User: The target is the flagellar export chaperone FliS from Domibacillus: MNRKQAREMYVQNAIATASPVEMASLLLQESIKCMKKAKVSMEGSNRFEQNLHLKRAQQCIMEIVPFLNEKTKEGQSVSIVYRRINAMLVEANVKSDLVLIDEAERMVSSLYQAWQDSRKPQ

The starting nanobody, numbered sequentially like the target, is: QVQLVETGGGLVQPGGSLKLSCAASGSIYGIYKMGWYRQAPGKQRELVATMNLLGLIKSEDSVKGRFTISRDNAKNTVYLQMNSLKPEDTAVYYCNARDDVEGPIDYWGQGTQVTVSS

The predicted pose of the binder on its target:
């Protein structure tokens, strides 16, 4: 097992033991990290690493969706945001579009802020 | 770079209802919370209700049970359903959007007048 694989296993183990808020926060942060790596790969014309990092970013985003309460309109509305991000990452990968990755990163960051806001009193 | 467009204000009798809408456009991806504030003549602007991206609602006590905030994330639009309106609800209602990604920034709409009188 190389260092990259060991780090990926560690992140997954931390997520498996975290509270729902901490799990979402870790997945969103990992997705941002993967998007940054994908941008570097894209700038270097490394299609293999670009695809690897974008697929990982998508995985992190979509792992949150099962924990949303989609029986409610609010939960359905929240899951739309996650699906929109996933679609943006798919398109950015196909087109090698740096601007679209930046926009997806901003949306993930606003989701992160909403999770932190939900922890605040009042 | 965020534009907020409010609609739905007007004149209504006591006990009546109105629904306000606020559509966000522009550089909206950093916005994590939207809502409504109001300002009556001679008074300070006060919170009415907010909703974040996850659906968490905060409302002023005087409107609980009468006003319902909702959000359509596909349209980047927030709504305020106002029922059982009273003369003291008369104010200019402002849409607000909060972006903490680009820094702590509050964006404001132009305001829409709500007048409750017989």
């Amino acid at each position: 097992m190389n260092r990259k694989q060991a780090r990926e296993m560690y992140v997954q183990n931390a997520i498996a033991t975290a509270s729902p808020v901490e799990m979402a926060s870790l997945l969103l942060q990992e997705s941002i990290k993967c998007m940054k790596k994908a941008k570097v790969s894209m700038e270097g014309s490394n299609r293999f690493e670009q695809n690897l990092h974008l697929k990982r970013a998508q995985q992190c985003i979509m792992e949150i969706v099962p924990f949303l309460n989609e029986k409610t309109k609010e939960g359905q509305s929240v899951s739309i945001v996650y699906r929109r991000i996933n679609a943006m990452l798919v398109e950015a990968n196909v087109k090698s579009d740096l601007v679209l990755i930046d926009e997806a990163e901003r949306m993930v960051s606003s989701l992160y802020q909403a999770w932190q806001d939900s922890r605040k009193p009042q | 770079q965020v534009q907020l467009v409010e609609t739905g204000g007007g004149l209504v009798q006591p006990g009546g209802s109105l629904k306000l809408s606020c559509a966000a456009s522009g550089s909206i991806y950093g916005i994590y919370k939207m809502g409504w504030y109001r300002q009556a003549p001679g008074k300070q602007r006060e919170l009415v209700a907010t909703m974040n991206l996850l659906g968490l609602i905060k409302s002023e006590d005087s409107v609980k049970g009468r006003f319902t905030i909702s959000r359509d994330n596909a349209k980047n639009t927030v709504y305020l359903q106002m029922n059982s309106l009273k003369p003291e609800d008369t104010a200019v209602y402002y849409c607000n959007a909060r972006d903490d990604v680009e820094g702590p920034i509050d964006y404001w709409g132009q305001g829409t007048q709500v007048t409750v009188s017989s």

Expert: All structures and effects on binding here are computed predictions, not measurements.

User: What happens with G to P at position 30 and N to W at position 52?

Expert: Predicted binding is greatly reduced, and the parent is kept. The binder's G30, in CDR1, skims target R106 and S110, while its N52, in CDR2, rests against target A114 and hydrogen-bonds to D117. The mutant has no reliable modelled placement. Proline restricts the backbone and tryptophan adds much bulk, so either could be responsible.

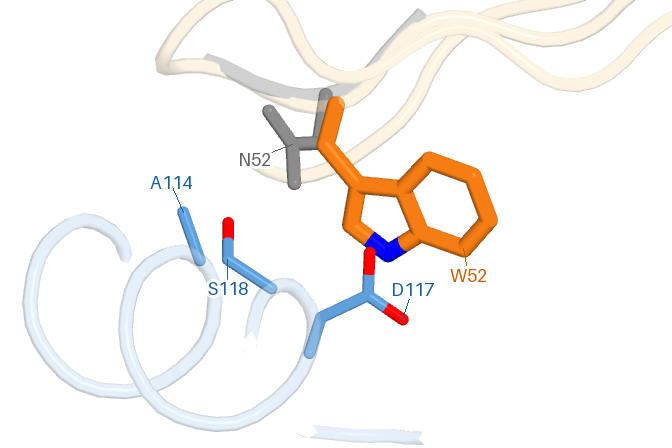
N to W at position 52, overlaid on the parent's pose near A114, D117 and S118, with the old side chain gray, the new one orange and target residues blue. In every panel, a dashed line is a polar contact in that particular model; the text follows the consensus of the predictions, so the two can differ.

User: What about Y to F at position 29?

Expert: This is predicted to diminish binding sharply, so the parent stays. The binder's Y29 lies against target E103, R106 and M107, with a backbone hydrogen bond to S110. Phenylalanine lacks only the hydroxyl, yet leaves the binding arrangement uncertain. A polar group may matter beside these charged residues.

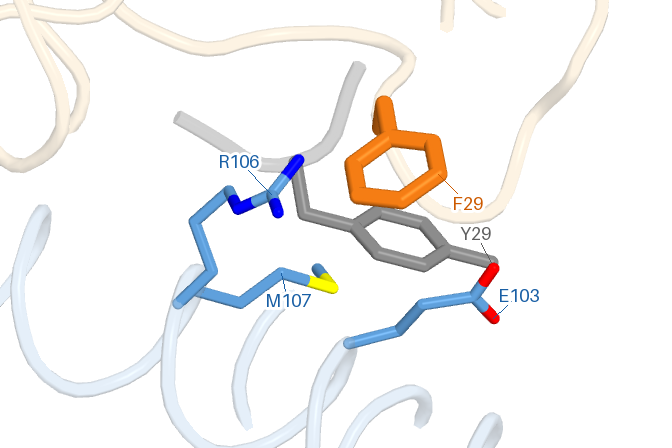
Y to F at position 29, with target E103, R106 and M107.

User: And Y to H at position 29, with E to D at position 102?

Expert: Predicted binding is improved, and this mutant becomes the parent. The binder's H29 keeps the M107 contact and the backbone bond to S110, and adds a hydrogen bond to target E103. In CDR3, the shorter D102 preserves the salt bridge to target R106. The new bond is a plausible benefit, but the two substitutions cannot be judged separately.

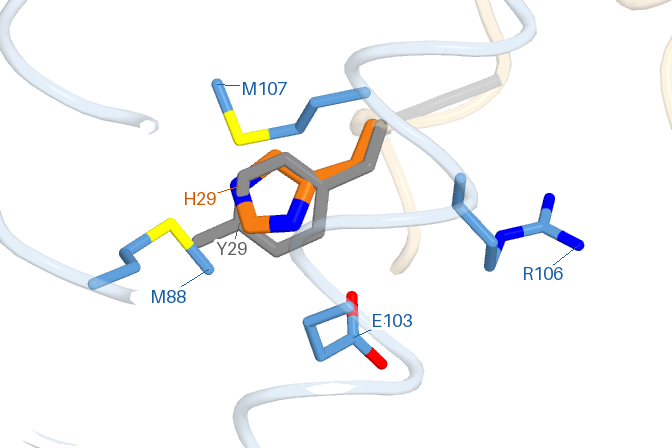
Y to H at position 29, with target M88, E103, R106 and M107.

User: How does L to T at position 54 fare?

Expert: It is predicted to boost binding and is carried forward. Like leucine, the binder's T54 sits against target A114 and W115. Elsewhere, framework R71 gains a backbone hydrogen bond to target S77, while binder N52 loses a bond to target S118. A smaller side chain may let CDR2 and the nearby framework settle more comfortably.

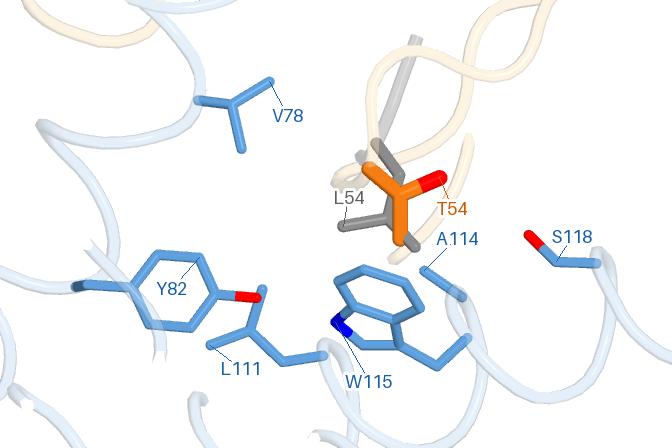
L to T at position 54, with target V78, Y82, L111, A114, W115 and S118.

User: What does L to V at position 53 do?

Expert: It reduces predicted binding, so leucine is retained. The binder's L53 touches both S110 and L111 on the target, whereas valine reaches only L111. Leucine's longer shape probably fits this patch better.

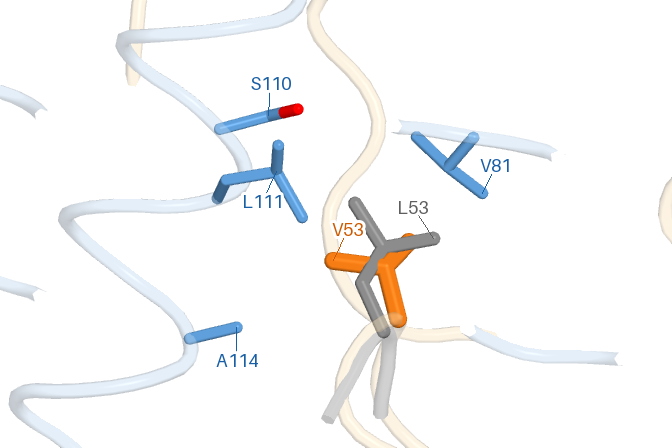
L to V at position 53, with target V81, S110, L111 and A114.

User: Suppose we combine H to W at position 29 with L to I at position 53?

Expert: Predicted binding falls steeply, and neither is kept. The binder's W29 still meets target M107 and S110, but trades the E103 hydrogen bond and R106 contact for contact with R84. Its I53 touches the same residues as leucine, and its D100 loses target Q113. The larger ring may fit poorly, though this pair does not isolate it.

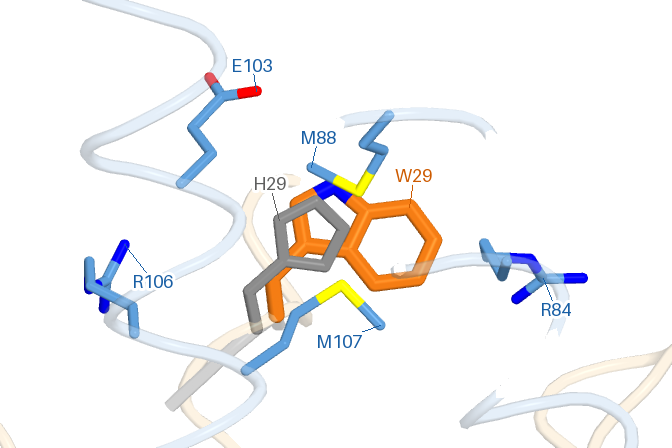
H to W at position 29, with target R84, M88, E103, R106 and M107.

User: What about D to L at position 99?

Expert: The parent stands, as this is predicted to diminish binding greatly. The binder's D99, in CDR3, only grazes target R106, yet the leucine mutant cannot be placed with confidence. The aspartate may offer charge attraction or support the loop's shape.

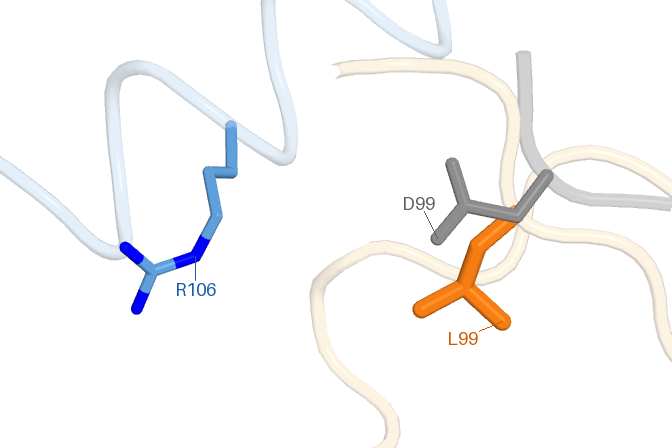
D to L at position 99, with target R106.

User: And T to F at position 54?

Expert: Predicted binding is much reduced, so threonine stays. The binder's F54 adds target V78 and L111 to its contacts with A114 and W115. Binder L53 also reaches A114, and D99 forms a salt bridge with R106. However, hydrogen bonds from binder H29, R71 and N73 to target E103, S77 and R84, respectively, disappear. The ring seems to gain local contact at the expense of the wider fit.

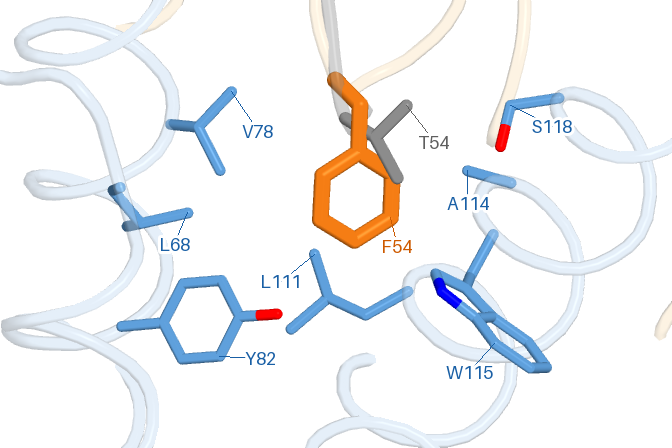
T to F at position 54, with target L68, V78, Y82, L111, A114, W115 and S118.

User: How about H to S at position 29 and L to E at position 53?

Expert: Together they are predicted to diminish binding severely, and both are dropped. No dependable complex emerges. Serine may be too short to reach target E103, while glutamate would put a charge beside hydrophobic target L111. Either could account for the result.

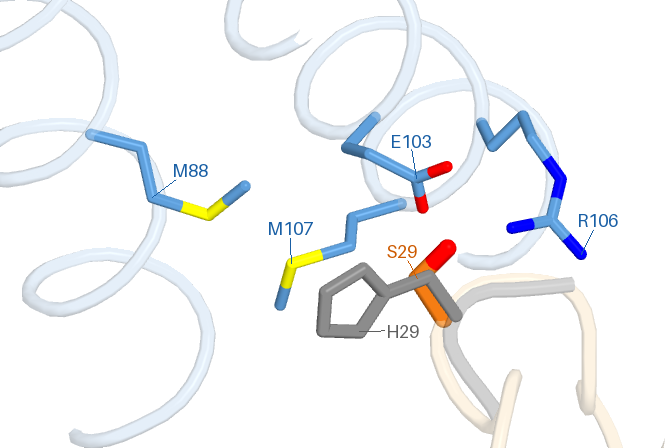
H to S at position 29, overlaid on the parent's pose near target M88, E103, R106 and M107.

User: What comes of I to Q at position 31?

Expert: A large drop in predicted binding leaves the parent in place. The binder's I31 makes only glancing contact with target S110, which does little to explain why the mutant's position becomes uncertain. Isoleucine may help hold CDR1 in shape.

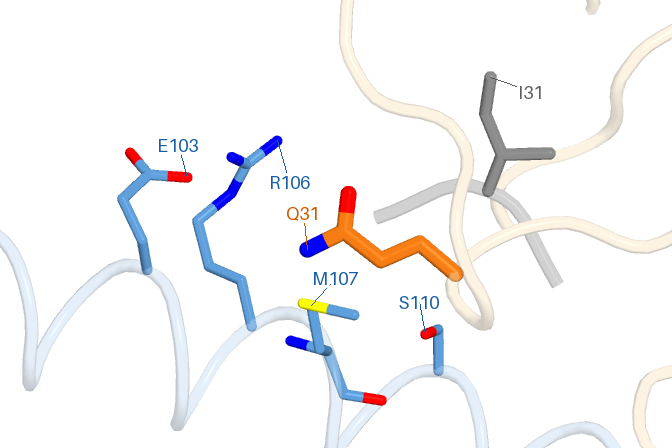
I to Q at position 31, overlaid on the parent's pose near target E103, R106, M107 and S110.

User: And H to L at position 29?

Expert: Predicted binding is far weaker, so histidine remains. No convincing binding mode is found. Leucine could suit target M107, but its side chain cannot hydrogen-bond to E103. As with phenylalanine, a purely nonpolar group seems inadequate here.

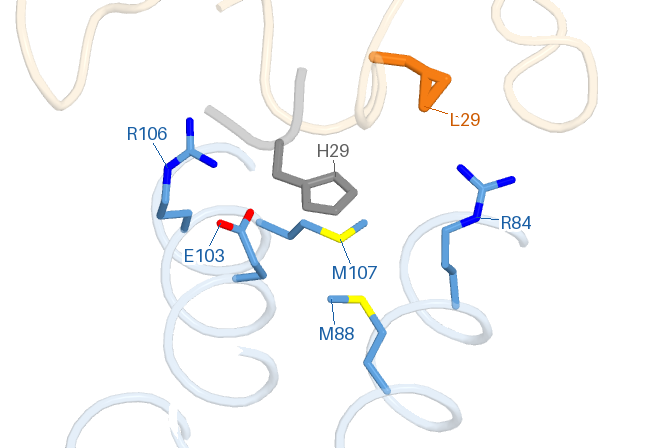
H to L at position 29, overlaid on the parent's pose near target R84, M88, E103, R106 and M107.

User: What does D to Y at position 99 do?

Expert: It is predicted to diminish binding substantially and is set aside. The binder's Y99 brushes target R106 much as aspartate does, while neighboring D100 loses target Q113. Like leucine, tyrosine removes the negative charge and adds bulk, either of which might disturb CDR3.

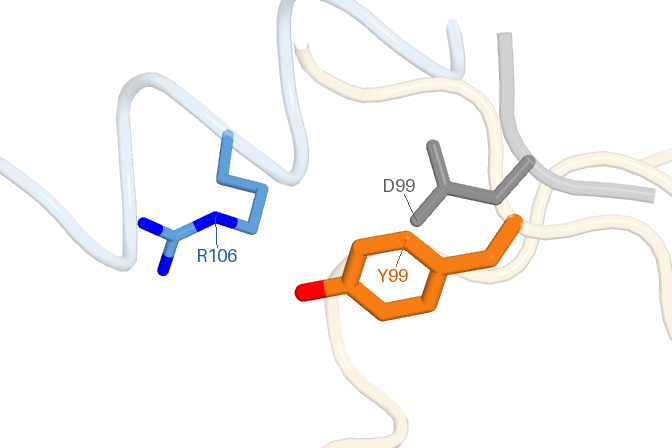
D to Y at position 99, with target R106.

User: What about I to Y at position 31 with K to M at position 33?

Expert: Predicted binding is heavily reduced, and the parent is unchanged. The binder's Y31 has no consistent target contact, and its M33, like the parent's lysine, only skims target D117. The nanobody shifts, losing the H29 and R71 hydrogen bonds to target E103 and S77, and the D100 contact with Q113. A reshaped CDR1 or the missing positive charge could be the cause.

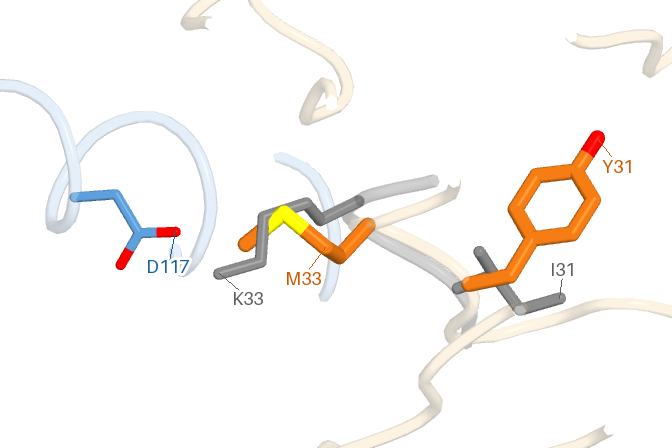
I to Y at position 31 and K to M at position 33, with target D117.

User: How does L to I at position 53 fare alone?

Expert: This reduces predicted binding, so leucine stays. Both residues touch target S110 and L111, so the contacts do not explain the difference. Isoleucine and valine both branch next to the backbone, which may fit less well here. The steeper loss when isoleucine is paired with W29 suggests that the tryptophan does harm of its own.

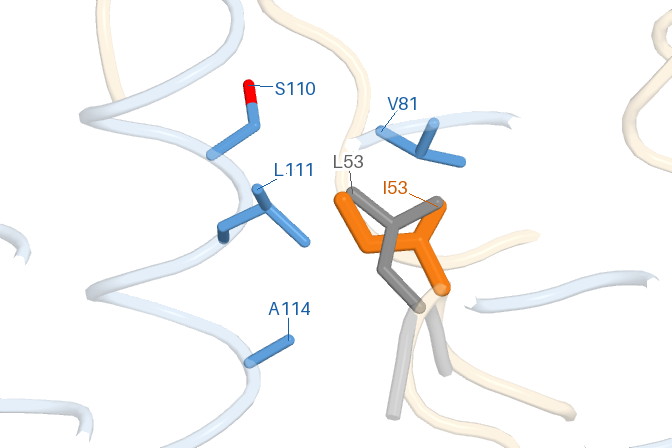
L to I at position 53, with target V81, S110, L111 and A114.

User: And Y to N at position 32?

Expert: This substitution is predicted to boost binding and joins the parent. The binder's Y32, in CDR1, lies across target S110, Q113 and A114. Asparagine keeps only A114 of these but adds a hydrogen bond to D117, and binder D99 gains a salt bridge to target R106. These polar interactions appear to outweigh the lost ring contacts.

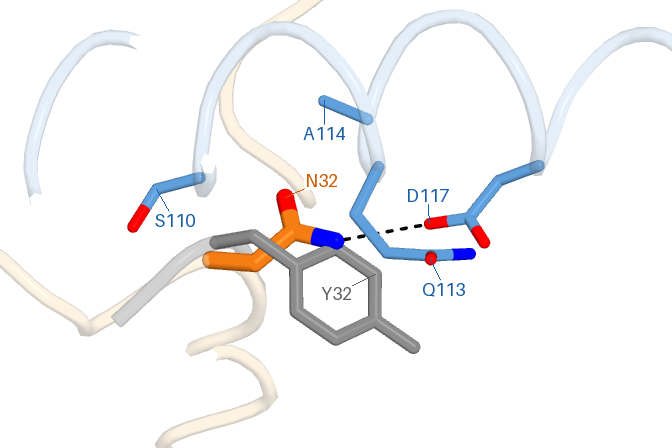
Y to N at position 32, with target S110, Q113, A114 and D117.

User: What happens with D to N at position 99 and V to L at position 101?

Expert: Predicted binding drops sharply, and neither is adopted. The binder's N99 loses the salt bridge to target R106, while L101 touches target R106 and S109 instead of S109 and S110. Binder N32 and N52 lose their hydrogen bonds to target D117, and N32 also leaves A114. Binder T54 gains a bond to target S118, but D100 comes near the like-charged D117. Lost charge at position 99 fits the earlier results, though the larger leucine may contribute.

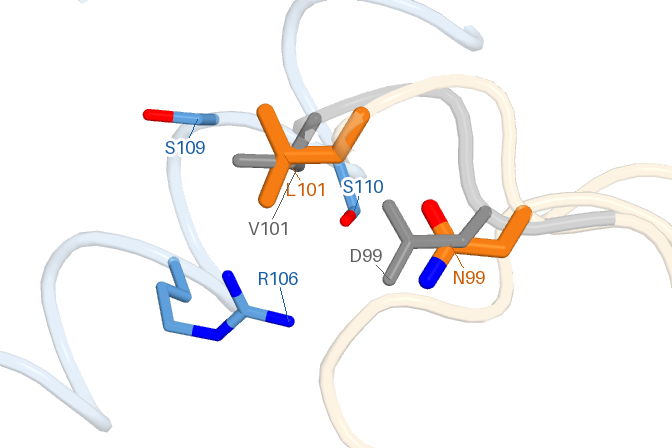
V to L at position 101 and D to N at position 99, with target R106, S109 and S110.

User: Which design is best overall?

Expert: It carries Y to H at position 29, Y to N at position 32, L to T at position 54 and E to D at position 102. Its predicted binding is greatly improved over the start, and its interface is modelled with confidence.

Its sequence is: QVQLVETGGGLVQPGGSLKLSCAASGSIHGINKMGWYRQAPGKQRELVATMNLTGLIKSEDSVKGRFTISRDNAKNTVYLQMNSLKPEDTAVYYCNARDDVDGPIDYWGQGTQVTVSS

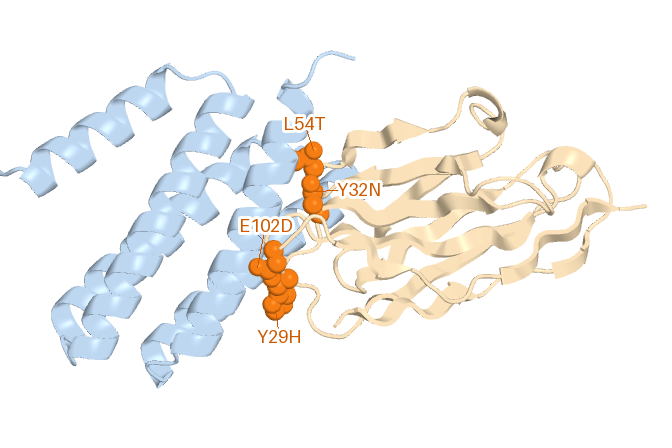
The whole final complex, with the target pale blue, the binder pale orange and side chains that differ from the start as orange spheres.

User: What does this target want from a binder?

Expert: The predictions favor compact side chains that supply polar partners along the target's helical face. In CDR1, H29 bonds to target E103 while touching M107, and N32 joins K33 and CDR2's N52 around target D117. In CDR3, acidic D99 and D102 pair with target R106, while D100 meets Q113 and V101 meets S109 and S110.

In CDR2, they favor leucine at position 53 against target S110 and L111, and a small threonine at position 54 against A114 and W115. Framework R71, N73, A74 and N76 add hydrogen bonds to target S77 and R84, though these positions are untested by substitution.

The predictions disfavor purely nonpolar or oversized residues at position 29, valine or isoleucine at 53, a bulky ring at 54 and loss of the acid at 99. They also favor leaving I31 alone, despite how little it touches the target.